Q: A phenylalanine lies on a strand of the Nicotiana germin-like protein, among other hydrophobic side chains. What does a nanobody need to bind there?

The target is: MGIAQLGVPNIFGTRIGVADVFNMPGLNTQGVSMARVDFDRDGLDPPYTHPRATEIIFVKEGALVAGFITTDNVFVNKLITKGEVFVFPRGLIHFQFNIGRGNATIIVAFNSQNPGVQLIAISMFASRPQILEEVVAR

The starting nanobody is: EVQLVESGGGLVQAGGSLRLSCVASGISLDGNLLAWYRQPPGNERDWVATIILQYPVYADSVKGRFTVSRDNAKNTLYLQMNSLEPEDTATYYCWDSKSKIWGQGTLVTVSS

Structure prediction before any mutation:
């Protein structure tokens, strides 16, 4: 099993293949994991945090905006293309957005076998973003 | 039904300014990644600017001249375009990351 095999796109237009301790038990106690993210045109990795890991990405194909927000509310961002690398410090809100005319692909590495993910906008209300946005009564 | 409606386009002389608006109905824009794209005549749609929360990012070709902003109370995305040049001539579209819909577009023509 590997991360080259990806599922259907999520509602943000991305396909994510993850190699972490839950699907590759050989990673247990090794302190690393990886992912591959494929972006459709206009695909988004939405603002989220990895509470247990720093994330480094490598752009395999395409052009993206990558950014994170510091604890002082400073927005650090860069337009990155094939061959470039970007680092998202542990716990910071971050995102990637495909700005190119075609698909984009990144390879992701984490310094944790189980980085965790918490979506910023979605976690405030529900596990289903579309339902959260349209119908959720308060 | 969810709709995005762009407005504010028109004919302007080079060096001029325009402010585009994109009003959403049927969906809240609050918390969404929002973007402006443009489609020059005879060309593909190109990314112009994105706003994530309150943080903007711009294509190099418009950086320093265009400003994207949002007004969540009015459910509206704005694009302030200054120092317009003929190459800015295009139909401008807004895009919302949650609904993934496009508006009808608003035409901007910059004459020399």

A: All structures and binding changes here come from computer prediction, not from experiment. Numbering runs sequentially along each chain, without an antibody scheme. Each mutant is made from the best design so far, the template.

Q: Which binds more tightly, the Gly31Tyr, Leu53Arg mutant or the starting template?

A: The template is predicted to, by far. Its Gly31 in CDR1 has no steady contact, and its Leu53 in CDR2 grazes target Ile69. The mutant cannot be placed reliably, so contacts cannot explain the loss.

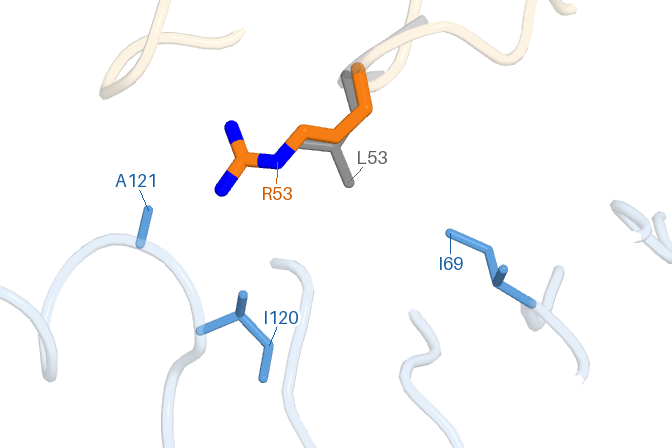
Leu53Arg overlaid on the template's pose, with the old side chain gray, the new one orange, and target Ile69, Ile120 and Ala121 blue. Throughout, dashed lines are the polar contacts of just the one model drawn; the discussion ignores those that don't recur across predictions.

Q: Do Gly31Lys, Ile52Trp and Lys98Ile damage binding?

A: No, predicted binding improves, and this becomes the template. The pose shifts, and Lys31 meets target Ile122, Ser123 and Met124. Trp52 keeps isoleucine's contacts with target Pro47 and Phe95, adding Ile69, Ile93, Ile120 and Ile122. In CDR3, Ile98 reaches target Phe12, where lysine had no steady partner. Broader hydrophobic coverage probably helps, though no single mutation can be credited.

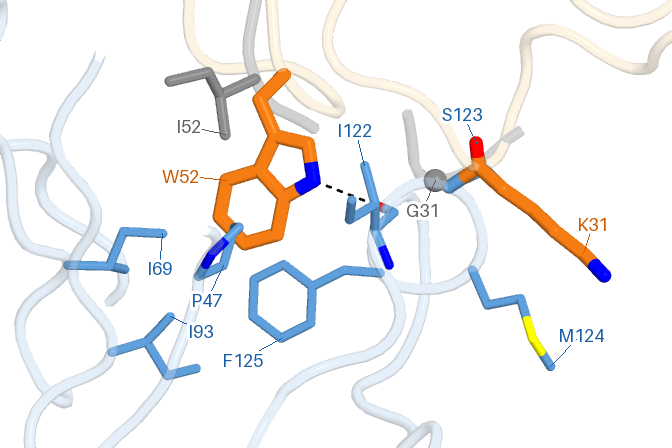
Ile52Trp and Gly31Lys, with target Pro47, Ile69, Ile93, Ile122 and Met124.

Q: Is the Asn32Asp, Leu33Gln, Thr50Asp mutant a poorer binder?

A: Yes, it is predicted to be far poorer. In the template, Asn32 hydrogen-bonds to target Ser123, Leu33 lies against target Leu44, Phe95 and Phe97, and Thr50 also meets that Phe97. The mutant has no dependable pose, but added charge and polarity plausibly suit this oily patch badly.

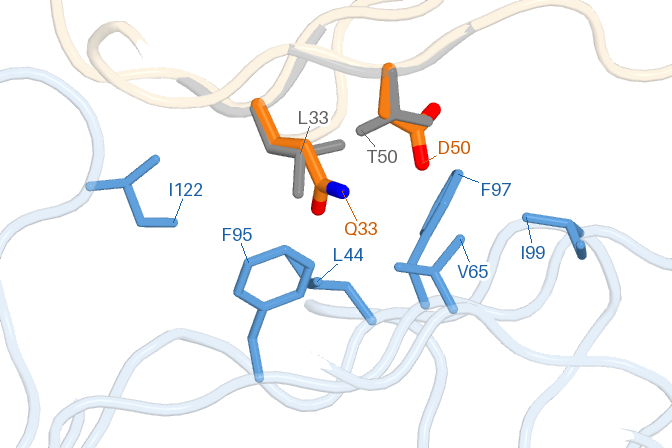
Leu33Gln and Thr50Asp overlaid on the template's pose, with target Leu44, Phe95 and Phe97.

Q: How does Leu33Phe compare with the template?

A: It is predicted to bind more tightly and is carried forward. Phenylalanine touches target Leu44, Phe95 and Phe97 just as leucine does, while binder Trp52 loses its contact with Phe95. The larger ring may fill the same space more completely.

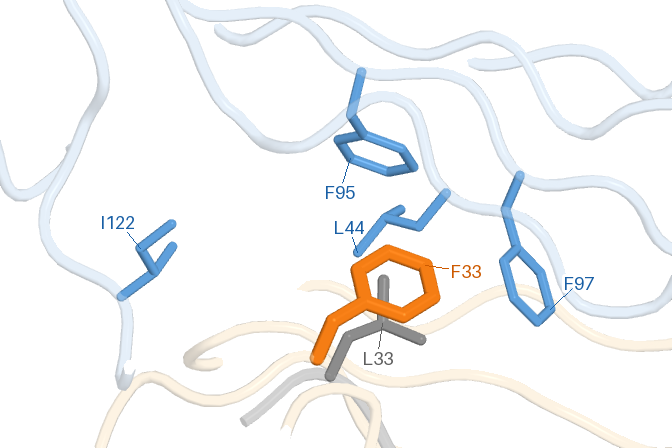
Leu33Phe, with target Leu44, Phe95 and Phe97.

Q: Do Ser28Ile and Ser97Leu harm binding?

A: Yes, modelled binding suffers greatly. Binder Ser28 brushes target Ser123 and Arg128, whereas Ile28 has no lasting contact. Binder Leu97 presses on target Leu44, which serine only grazes, and binder Trp47 gains target Phe97. These contacts leave so large a loss unexplained.

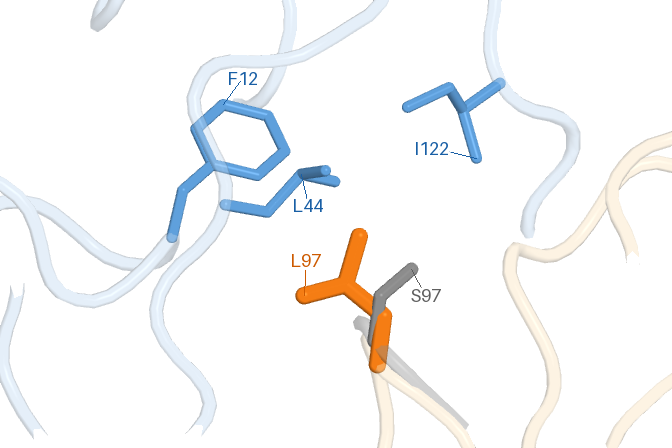
Ser97Leu, with target Phe12, Leu44 and Ile122.

Q: Does Gln54Glu make a poorer binder?

A: No, an equivalent one in the prediction, so the template stays. Neither side chain at this CDR2 position steadily touches the target, which may be why the charge matters little.

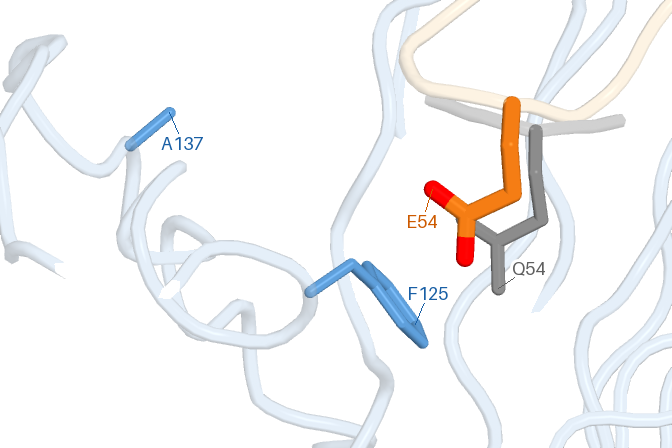
Gln54Glu, with target Phe125 and Ala137.

Q: Which binds more tightly, the Thr50Ile, Val57Ala mutant or the template?

A: The mutant is predicted to, and it becomes the template. Ile50 meets target Phe97 as threonine does, but without a polar hydroxyl. Val57 rests on target Val65, Phe75 and Asn77, which alanine only skims. Binder Phe33 trades target Phe97 for Pro47, and binder Trp47 and Ile98 lose target Val65 and Phe12, respectively. A better hydrophobic match at position 50 may outweigh those losses, though the mutations are not separated here.

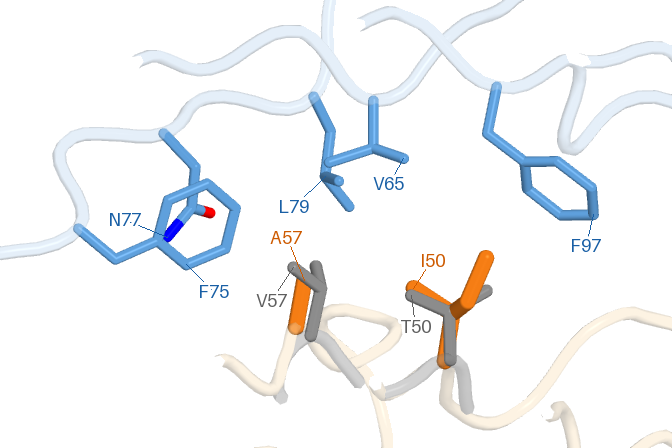
Thr50Ile and Val57Ala, with target Val65, Phe75, Asn77 and Phe97.

Q: Do Tyr55Phe and Lys100Leu damage binding?

A: They do, the prediction says. Either ring at binder position 55 lies against target Ile69 and Phe75. Binder Lys100 hydrogen-bonds to the backbone of target Ile11, a residue that leucine merely brushes. The lost bond could be responsible, as could the missing tyrosine hydroxyl.

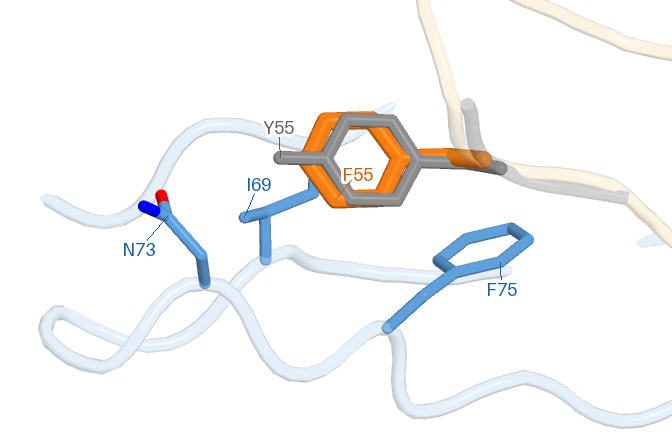
Tyr55Phe, with target Ile69, Asn73 and Phe75.

Q: Is the Ile50Thr, Tyr55Ile mutant a weaker binder?

A: Yes, much weaker as modelled. Binder position 50 still meets target Phe97, and position 55 still meets target Ile69 and Phe75. Binder Phe33 switches from target Pro47 back to Phe97, and binder Pro56 gains a backbone hydrogen bond to target Asn77. With the partners largely retained, the cost may lie in a more polar residue at 50 and the missing ring at 55.

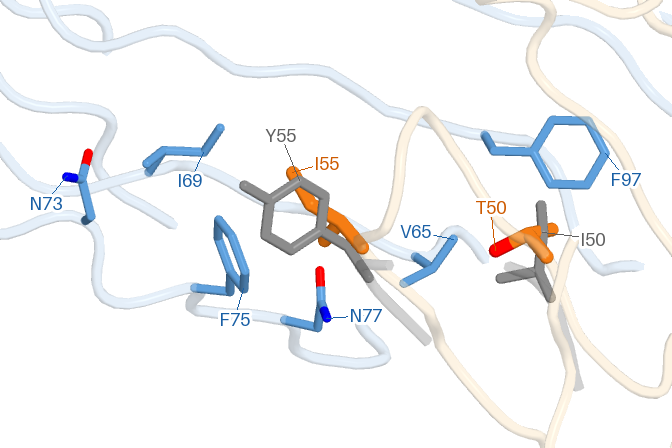
Ile50Thr and Tyr55Ile, with target Ile69, Phe75, Asn77 and Phe97.

Q: Compare the Phe33Tyr, Trp52Tyr mutant with the template. Which holds on better?

A: The template, by a wide predicted margin. Tyr33 keeps phenylalanine's contacts with target Leu44, Pro47 and Phe95 and adds Pro46, while binder Trp47 gains target Phe97. However, Trp52 in this template spans target Pro47, Ile69, Ile93 and Phe95, and Tyr52 retains only Pro47. That shrunken footprint is a likely cause, although burying a hydroxyl at 33 could also cost something.

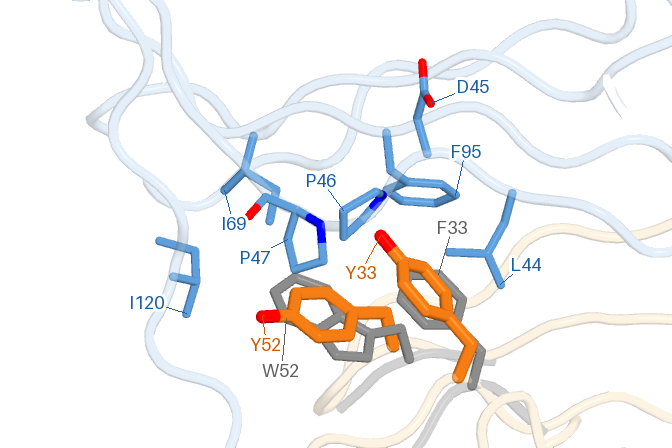
Phe33Tyr and Trp52Tyr, with target Leu44, Pro46, Pro47, Ile69 and Phe95.

Q: Does binding suffer with Lys31Leu and Phe33Met?

A: Yes, it is expected to. Lys31 leans on target Met124, whereas leucine only skims target Ala121, Ile122 and Ser123. Met33 keeps target Leu44 and Phe95 but loses Pro47, and binder Lys100 gains target Phe12. Flexible methionine may fit less snugly than a ring, but either mutation could be responsible.

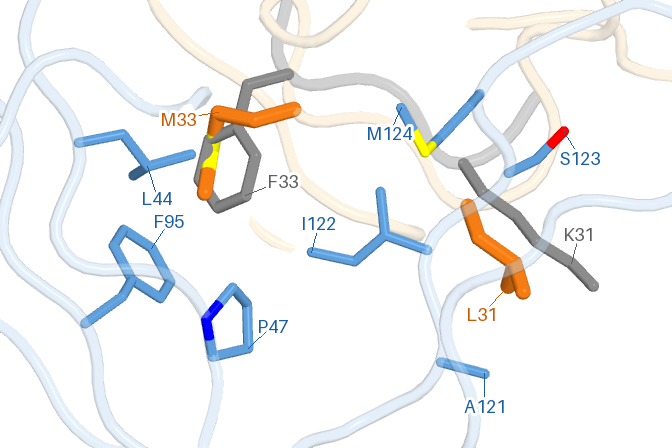
Lys31Leu and Phe33Met, with target Leu44, Pro47, Phe95 and Met124.

Q: Is the Ile50Gly mutant a poorer binder?

A: Yes, computed binding is far poorer. Glycine loses isoleucine's contact with target Phe97, and binder Trp47 loses target Leu79. As a lone mutation, this shows that position 50 matters to the prediction, probably because its side chain covers the target's ring. Glycine may also loosen the binder's backbone.

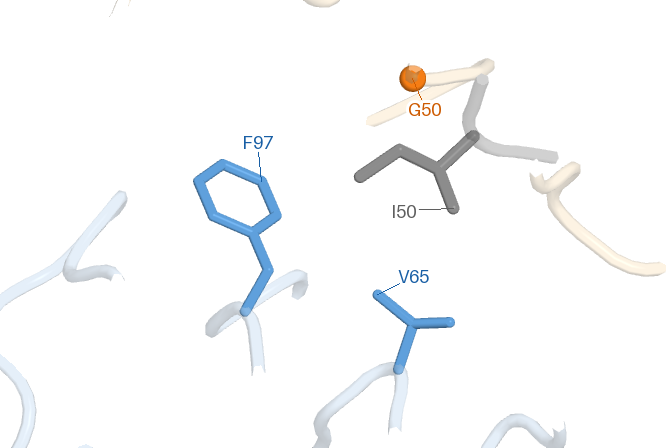
Ile50Gly, with target Val65 and Phe97.

Q: Which is the tighter binder, the Lys31Trp, Tyr55Val mutant or the template?

A: The prediction strongly favors the template. Trp31 meets target Met124 as lysine does, and binder Trp47 gains target Val65. Val55 keeps target Phe75 but loses Ile69, suggesting that valine is too short to bridge them as tyrosine does. Trp31 may contribute to the loss too.

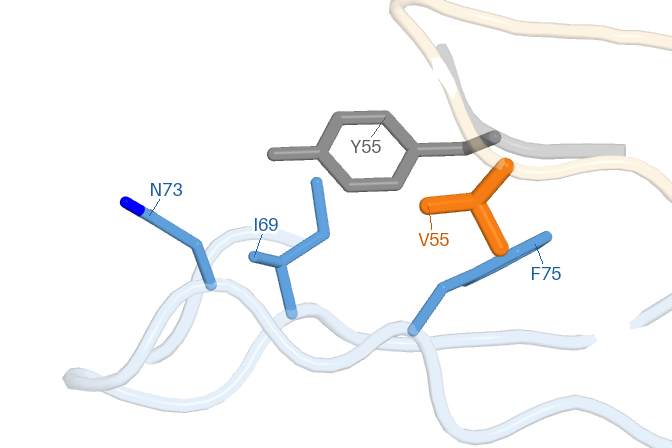
Tyr55Val, with target Ile69, Asn73 and Phe75.

Q: Do Tyr55Leu, Ala57Phe and Ser97Thr damage binding?

A: Yes, predicted binding falls sharply. Leu55 retains target Ile69 and Phe75, Phe57 presses on target Val65 and Asn77 where alanine skims, and binder Thr97 adds a faint touch on target Phe97 to serine's on Leu44. Binder Ile98 gains target Phe12, but binder Trp47 and Trp95 lose target Leu79 and Phe97, respectively. The added bulk may unsettle the surrounding fit.

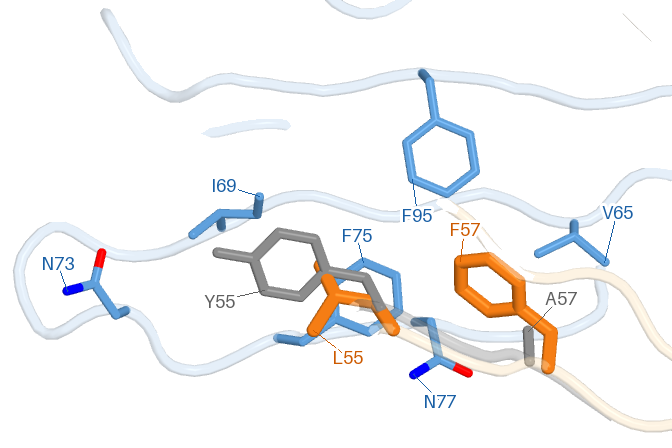
Tyr55Leu and Ala57Phe, with target Val65, Ile69, Phe75 and Asn77.

Q: Do Ile50Thr, Ala57Leu and Tyr58Val give a poorer binder?

A: Yes, a far poorer one as modelled. Thr50 only grazes target Phe97, Leu57 sits more firmly than alanine on target Val65 and Asn77, and Val58 loses tyrosine's light touch on target Leu79. Binder Trp47 trades that Leu79 for Val65, while binder Ile98 and Lys100 gain target Phe12. Weaker coverage of target Phe97 would fit the earlier results, but all three mutations could contribute.

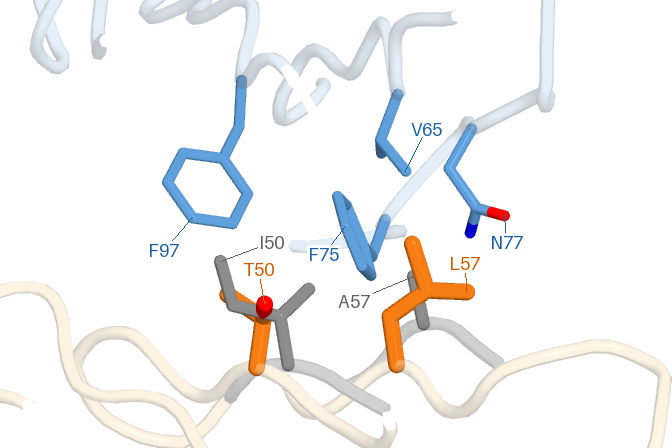
Ile50Thr and Ala57Leu, with target Val65, Phe75, Asn77 and Phe97.

Q: How does the Ala59Leu, Ser97Phe mutant compare with the template?

A: The template is expected to bind much more tightly. Binder position 59 brushes target Leu79 either way. Where serine grazes target Leu44, the binder's new phenylalanine lies against both Leu44 and the target's own Phe97. Binder Trp95 loses that target ring, although binder Trp47 gains it along with Val65, and binder Asn32 hydrogen-bonds to target Ser123. The new ring may crowd Trp95 out.

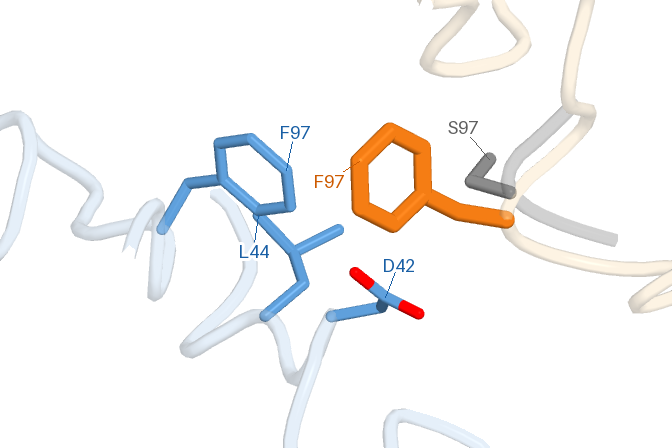
Ser97Phe, with target Asp42, Leu44 and Phe97.

Q: Do Tyr55Val and Tyr58Ser hurt binding?

A: Yes, severely in the prediction. Val55 again keeps target Phe75 and loses Ile69. Ser58 skims target Leu79 as tyrosine does, and binder Trp47 gains target Val65. The recurring loss points toward Tyr55, though it is never mutated alone.

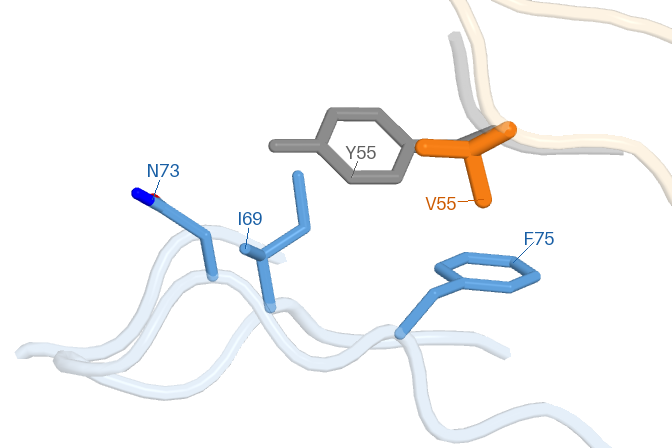
Tyr55Val, with target Ile69, Asn73 and Phe75.

Q: Which design comes out best overall?

A: The one carrying Gly31Lys, Leu33Phe, Thr50Ile, Ile52Trp, Val57Ala and Lys98Ile. It is predicted to bind far better than the starting nanobody, with a confidently modelled interface.

Its sequence is: EVQLVESGGGLVQAGGSLRLSCVASGISLDKNFLAWYRQPPGNERDWVAIIWLQYPAYADSVKGRFTVSRDNAKNTLYLQMNSLEPEDTATYYCWDSISKIWGQGTLVTVSS

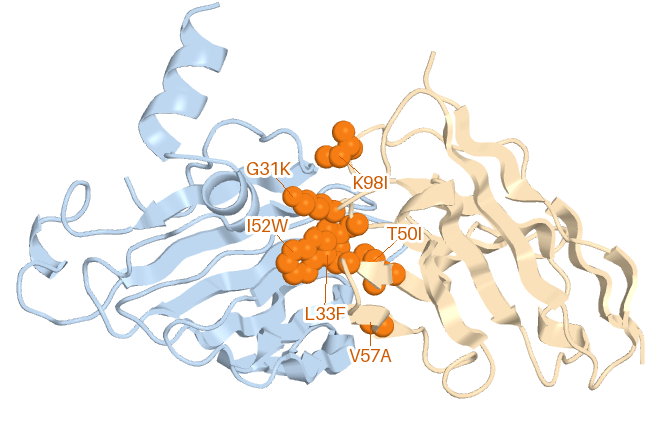
The final complex, with the target pale blue, the binder pale orange and the side chains that differ from the start as orange spheres.

Q: What does this target want from a binder?

A: The predictions favor a closely fitted hydrophobic center: phenylalanine at binder position 33 against target Leu44, Pro47 and Phe95, and isoleucine at 50 over target Phe97. Single mutations support both. Combined mutations suggest tryptophan at 52 across target Pro47, Ile69, Ile93 and Phe95, tyrosine at 55 bridging target Ile69 and Phe75, and lysine at 31 on target Met124.

Around that center, the favored design keeps binder Trp47 on target Leu79 and Ile99, and binder Trp95 on target Asp42 and Phe97. Hydrogen bonds join binder Tyr37 to target Asp42, the backbone of binder Arg45 to target Arg41, and binder Lys100 to the backbone of target Ile11. Binder Asp46 forms a salt bridge with target Arg101. None of these is tested on its own.

The predictions disfavor stripping the side chain from binder position 50. Less certainly, because these changes come in combinations, they also disfavor polar residues at 33 or 50, a smaller ring at 52, aliphatic residues at 55, and extra bulk at 57 or 97.